Interviewer: How can a small helical protein cover a surface where greasy side chains lie among arginines and lysines, whose charges are costly to bury? That is the problem posed by the Nop domain of Xenopus laevis Prp31, a U4/U6 small nuclear ribonucleoprotein.

The target sequence is: IAPNLSIIVGASTAAKIMGIAGGLTNLSKMPACNVMLLGAQRKTLTGFSSTSVLPHTGYIYHSEIVQSLPSDLHRKAARLVSAKCTLASRVDSFHENPEGKIGYDLKEEIERKFDKWQE

The starting 66-residue minibinder is: DPAIEQLFADMMRQMDEALDEEERWEAERGRLSRAQDEQEMQLFRRLADEVNQIFLRRLAEIRAAQ

Computed backbone of the complex, before any changes:
Amino acid sequence: IAPNLSIIVGASTAAKIMGIAGGLTNLSKMPACNVMLLGAQRKTLTGFSSTSVLPHTGYIYHSEIVQSLPSDLHRKAARLVSAKCTLASRVDSFHENPEGKIGYDLKEEIERKFDKWQE
Amino acid sequence: DPAIEQLFADMMRQMDEALDEEERWEAERGRLSRAQDEQEMQLFRRLADEVNQIFLRRLAEIRAAQ
């Protein structure tokens, strides 16, 4: 249903972020920083946090495309992927590119950045 | 719709410029310290909000002109 978004993060992650956002149209209106936080656990206010839960880690952080990188790049990757997902969700919300061309282009840009970061 | 296509093209360019600015900032500061995680998030939020506000404003202008 959201072909460009699904190409970037996979159908599972795309479904999760659309579901928590309340639909594709609502997701498409969010700034990328909010999209990155979808699914994130709140745990900072009392000063007590589990060492197993990182701040600002939502569904996109845990997606396969982000997790495929070394762990020291996961936060940076989550920001990049979230920005590209925002672009893709806007294209999908206007029913543009149902064949997913823009999604593939955005994913290629992401992968080129990943490669550059690891040079 | 040509106006919408131009809006998407402008948005994609503006988002890429914001991400490049963030990357330059991190190259200068962020790889040296975990304490800078909140600063990185604040920068990303500021840049992402700016792009989002421009997008929504331009979309509303296009819709009002139609």

Designer: The structures and binding effects here all come from computation, not measurement. Each variant is compared with the parent sequence, the best binder so far.

Interviewer: What about the binder mutations D to H at position 20 and F to Q at position 44?

Designer: D20 forms a salt bridge with target K113, while F44 rests against target A32, C33, M36 and R79. The variant ranks far worse. No reliable pose emerges; a polar amide may suit that largely nonpolar patch poorly, though either mutation could be responsible.

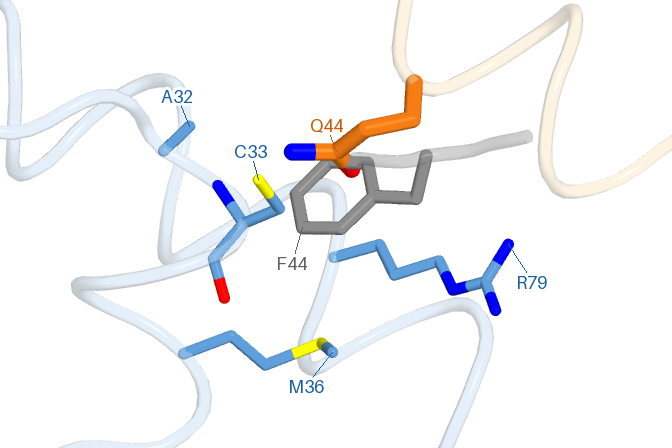
F to Q at position 44, old side chain gray and new orange, with target A32, C33, M36 and R79 in blue. Dashes in these pictures mark polar contacts in a single prediction; the discussion ignores those that don't recur across predictions.

Interviewer: And F to I at position 8, with D to W at position 37?

Designer: F8 touches target R90, V91, F94 and E96, and D37 pairs with target R75. The ranking hardly moves. I8 keeps F94 and E96, and W37 lies against R75 without a salt bridge. New packing elsewhere may offset the losses.

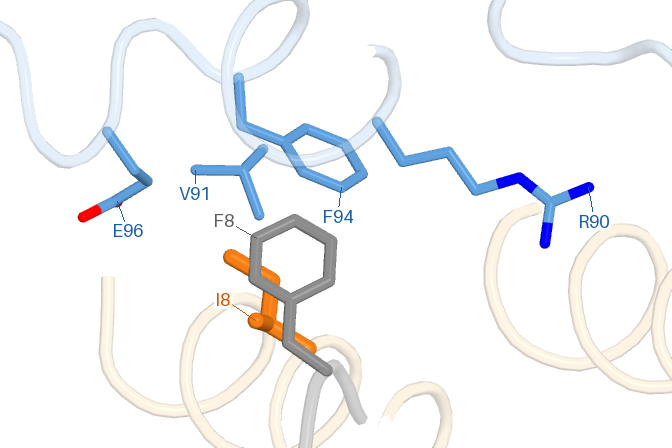
F to I at position 8, with target R90, V91, F94 and E96.

Interviewer: M to V at position 15 and D to E at position 20?

Designer: M15 contacts target A83 and L87, and D20 has its bridge to target K113. This also ranks about level with the parent sequence. V15 retains only L87 and E20 has no steady partner, suggesting that bridge is dispensable.

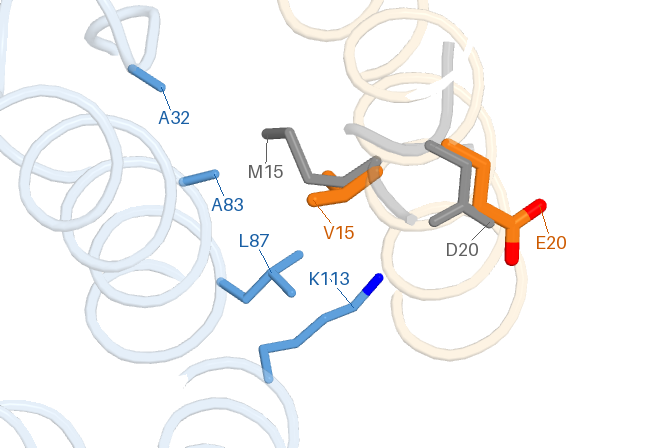
M to V at position 15 and D to E at position 20, with target A83, L87 and K113.

Interviewer: How about M to I at position 12 and D to W at position 16?

Designer: M12 meets target L87 and I102; D16 pairs with target K84, close to the like charge of target E109. Binding is predicted to be much weaker, with no dependable pose. Branching or bulk may crowd the first helix against the target.

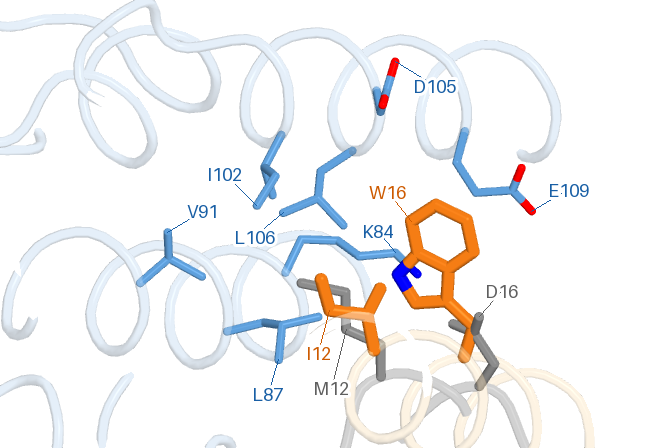
M to I at position 12 and D to W at position 16, with target K84, L87, I102 and E109.

Interviewer: L to A at position 19, plus E to V at position 23?

Designer: L19 sits against target A83, while E23 bridges to target K113 and hydrogen-bonds to target W117. The pair ranks far worse. The binder's placement becomes uncertain, perhaps because packing and polar links disappear together.

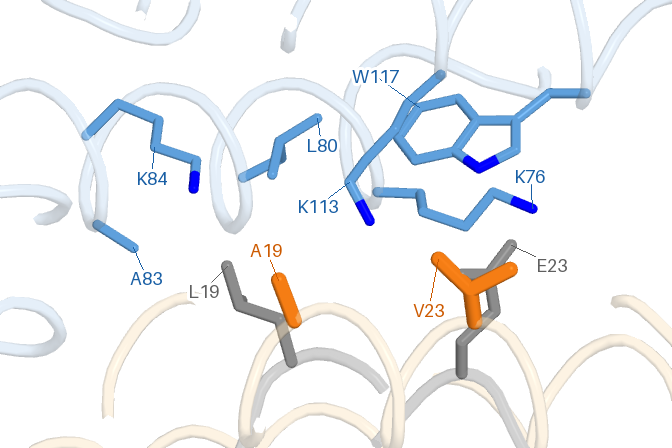
L to A at position 19 and E to V at position 23, with target A83, K113 and W117.

Interviewer: What does R to Y at position 63 do?

Designer: R63, late in the second helix, only grazes target F94. The variant probably ranks worse. Tyrosine also just brushes F94, and the contacts offer no clear explanation.

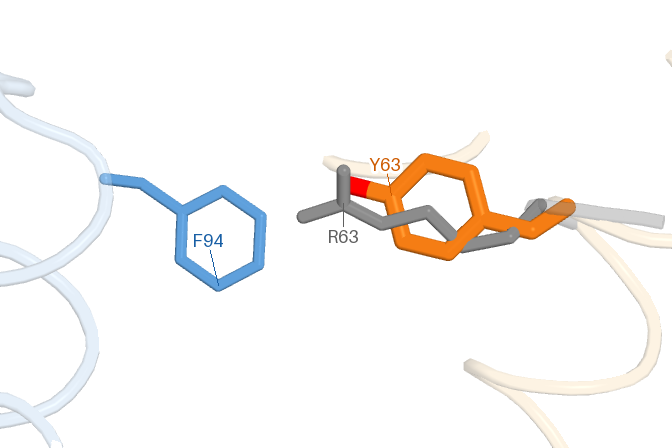
R to Y at position 63, with target F94.

Interviewer: E to D at position 26 and R to E at position 31?

Designer: E26 pairs with target R79; R31, in the binder's loop, has no steady partner. This variant is predicted to bind more weakly. D26 keeps the bridge and E31 remains unengaged, so the contacts leave the drop unexplained.

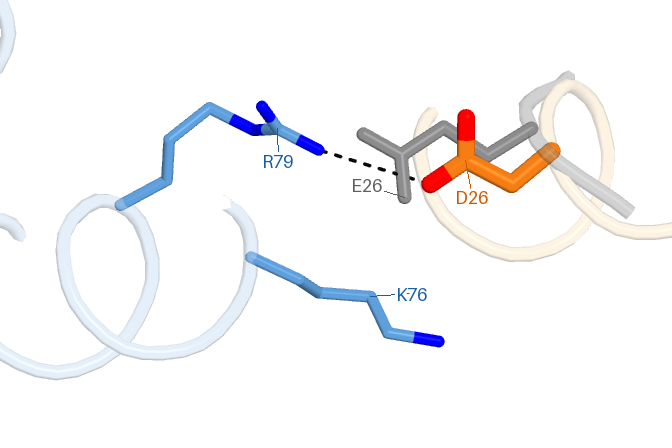
E to D at position 26, with target K76 and R79.

Interviewer: And M to W at position 11 with F to Y at position 55?

Designer: M11 touches target L87 and R90, and F55 also touches R90. The variant ranks far better and becomes the parent sequence. W11 keeps its partners and adds target A83 and T86, while Y55 stays on R90. The broad indole plausibly covers more of the target helix, but neither mutation is tested alone.

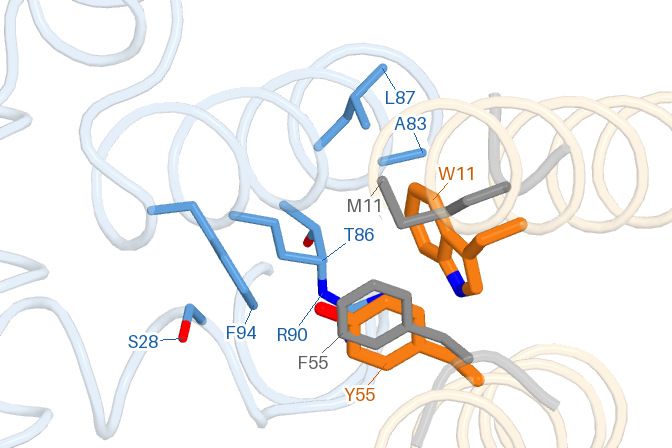
M to W at position 11 and F to Y at position 55, with target A83, T86, L87 and R90.

Interviewer: M to W at position 15 and A to V at position 48?

Designer: M15 now contacts target A32, and A48 contacts target C33. Predicted binding is far weaker. No convincing pose appears, possibly because there is little room for larger side chains there.

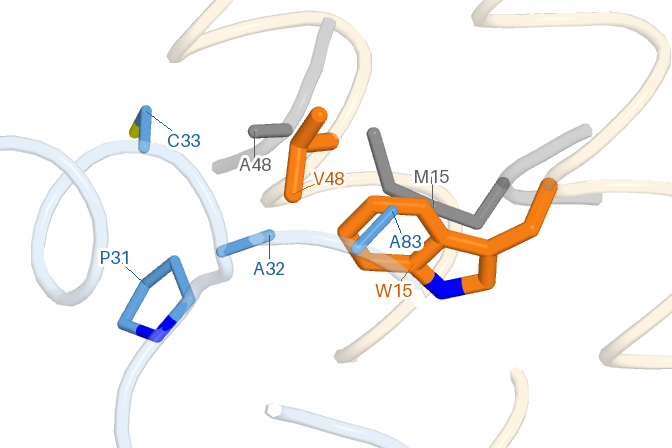
M to W at position 15 and A to V at position 48, with target P31, A32, C33 and A83.

Interviewer: What about F to K at position 8 and Y to A at position 55?

Designer: F8 nestles among target L87, R90, V91 and F94, and Y55 leans on R90. This ranks far worse, with no trustworthy pose. Removing both rings likely costs packing, and lysine would bring positive charge near R90.

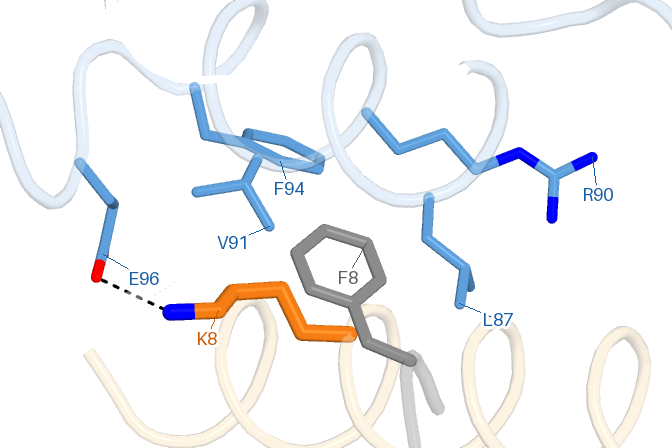
F to K at position 8, with target L87, R90, V91 and F94.

Interviewer: D to S at position 1, D to N at position 16 and D to E at position 37?

Designer: D1 skims target E96, D16 bridges to target K84, and D37 scarcely reaches target R75. The variant ranks slightly better, so all three carry forward. S1 still skims E96, N16 only brushes K84, and E37 settles against R75, which also gains a bridge from binder E40. Better engagement of R75 may account for the edge, though the mutations cannot be separated.

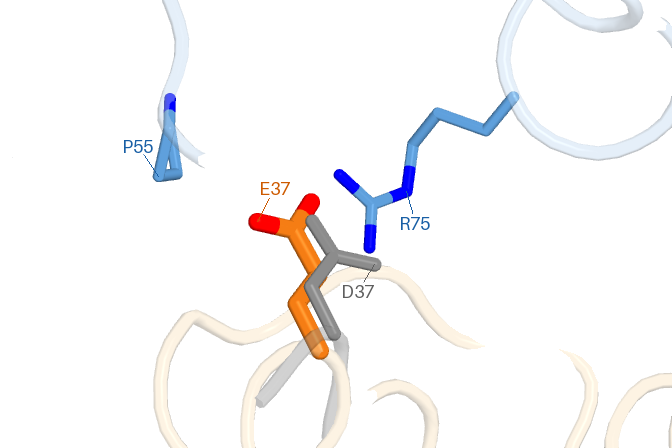
D to E at position 37, with target P55 and R75.

Interviewer: How does E to N at position 23 fare?

Designer: In this parent sequence, E23 hydrogen-bonds to target W117. The variant is predicted to bind more tightly and is kept. N23 lies against target K76 and hydrogen-bonds to target R79, so the shorter, neutral amide seems to fit these partners well.

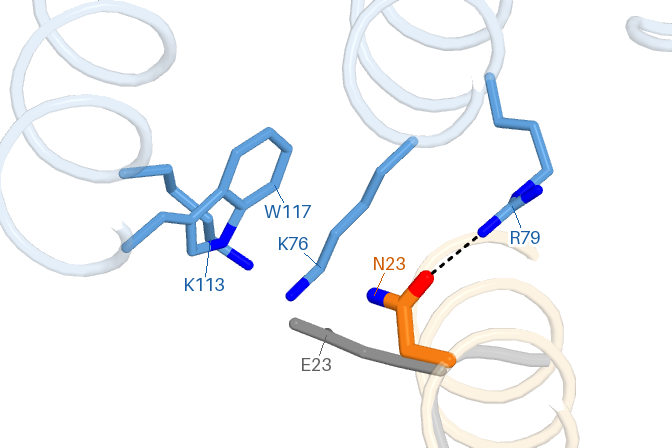
E to N at position 23, with target K76, R79, K113 and W117.

Interviewer: E to Y at position 40 and F to W at position 44?

Designer: E40 bridges to target R75 and R79, while F44 touches target C33, M36 and R79. The result ranks worse. Y40 rests on R79 without either bridge, and W44 adds target A32. Lost charge pairing or the extra bulk may outweigh that added contact.

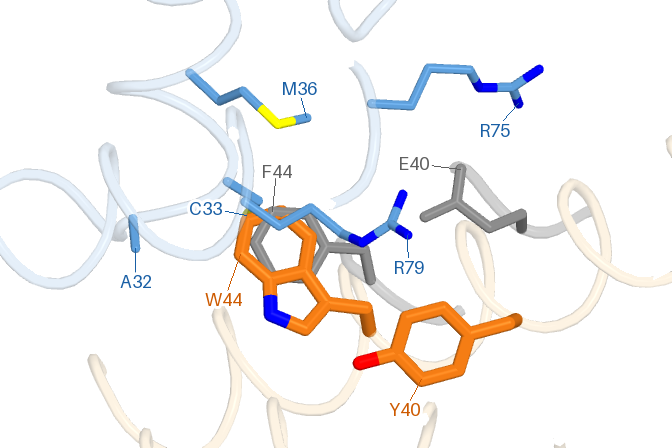
E to Y at position 40 and F to W at position 44, with target A32, C33, M36, R75 and R79.

Interviewer: And N to G at position 23 with M to S at position 41?

Designer: N23 engages target K76 and R79; M41 spans target M36, L37 and H56. Much weaker binding is predicted. G23 hardly reaches K76, and S41 keeps only H56. Both give up contact, and glycine may also loosen the helix.

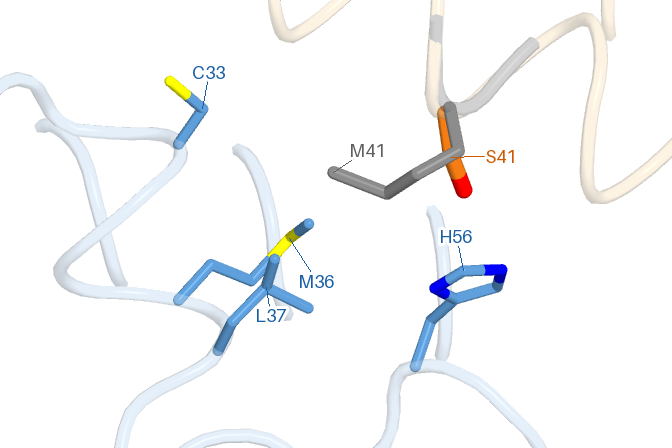
M to S at position 41, with target M36, L37 and H56.

Interviewer: I to L at position 4 and E to V at position 22?

Designer: I4 contacts target F94, and E22 contacts target R79. This ranks slightly better and becomes the parent sequence. Both new residues keep those partners, while binder E26 and E37 gain bridges to target R75, so the benefit may be indirect.

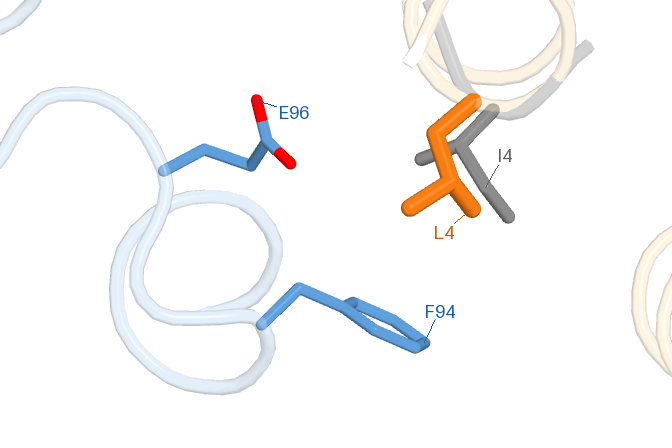
I to L at position 4, with target F94 and E96.

Interviewer: Which design ranks best overall?

Designer: That variant, which ranks far better than the start and has a confidently predicted interface. It carries S1, L4, W11, N16, V22, N23, E37 and Y55.

Its sequence is: SPALEQLFADWMRQMNEALDEVNRWEAERGRLSRAQEEQEMQLFRRLADEVNQIYLRRLAEIRAAQ

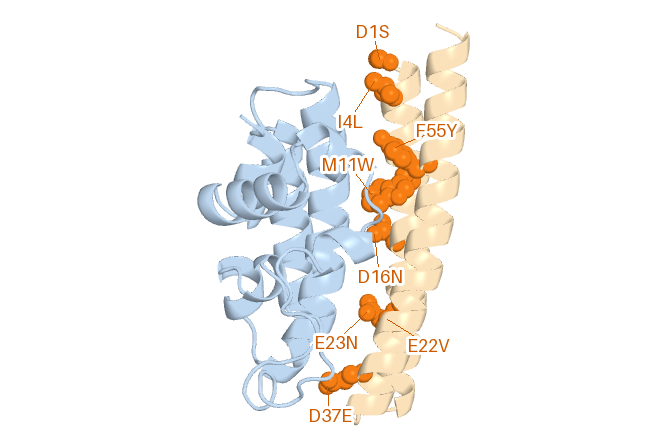
The final complex, target pale blue and binder pale orange, with side chains that differ from the start as orange spheres.

Interviewer: What does this target want from a binder?

Designer: The predictions favor aromatic rings at binder positions 8, 11 and 55, with tryptophan at 11, around target L87 and R90. They favor nonpolar M41 and F44 over the patch around target M36, and leucine at position 4 beside target F94. Target R75 and R79 are best met by glutamates at binder positions 26, 37 and 40, with asparagine at 23, the only gain traced to a single mutation.

The cautions come from paired mutations, so they are less specific. The predictions disfavor polar or small replacements for the large nonpolar side chains, added bulk or branching at binder positions 12, 15, 16 and 48, and trading binder E40 for a ring while enlarging F44.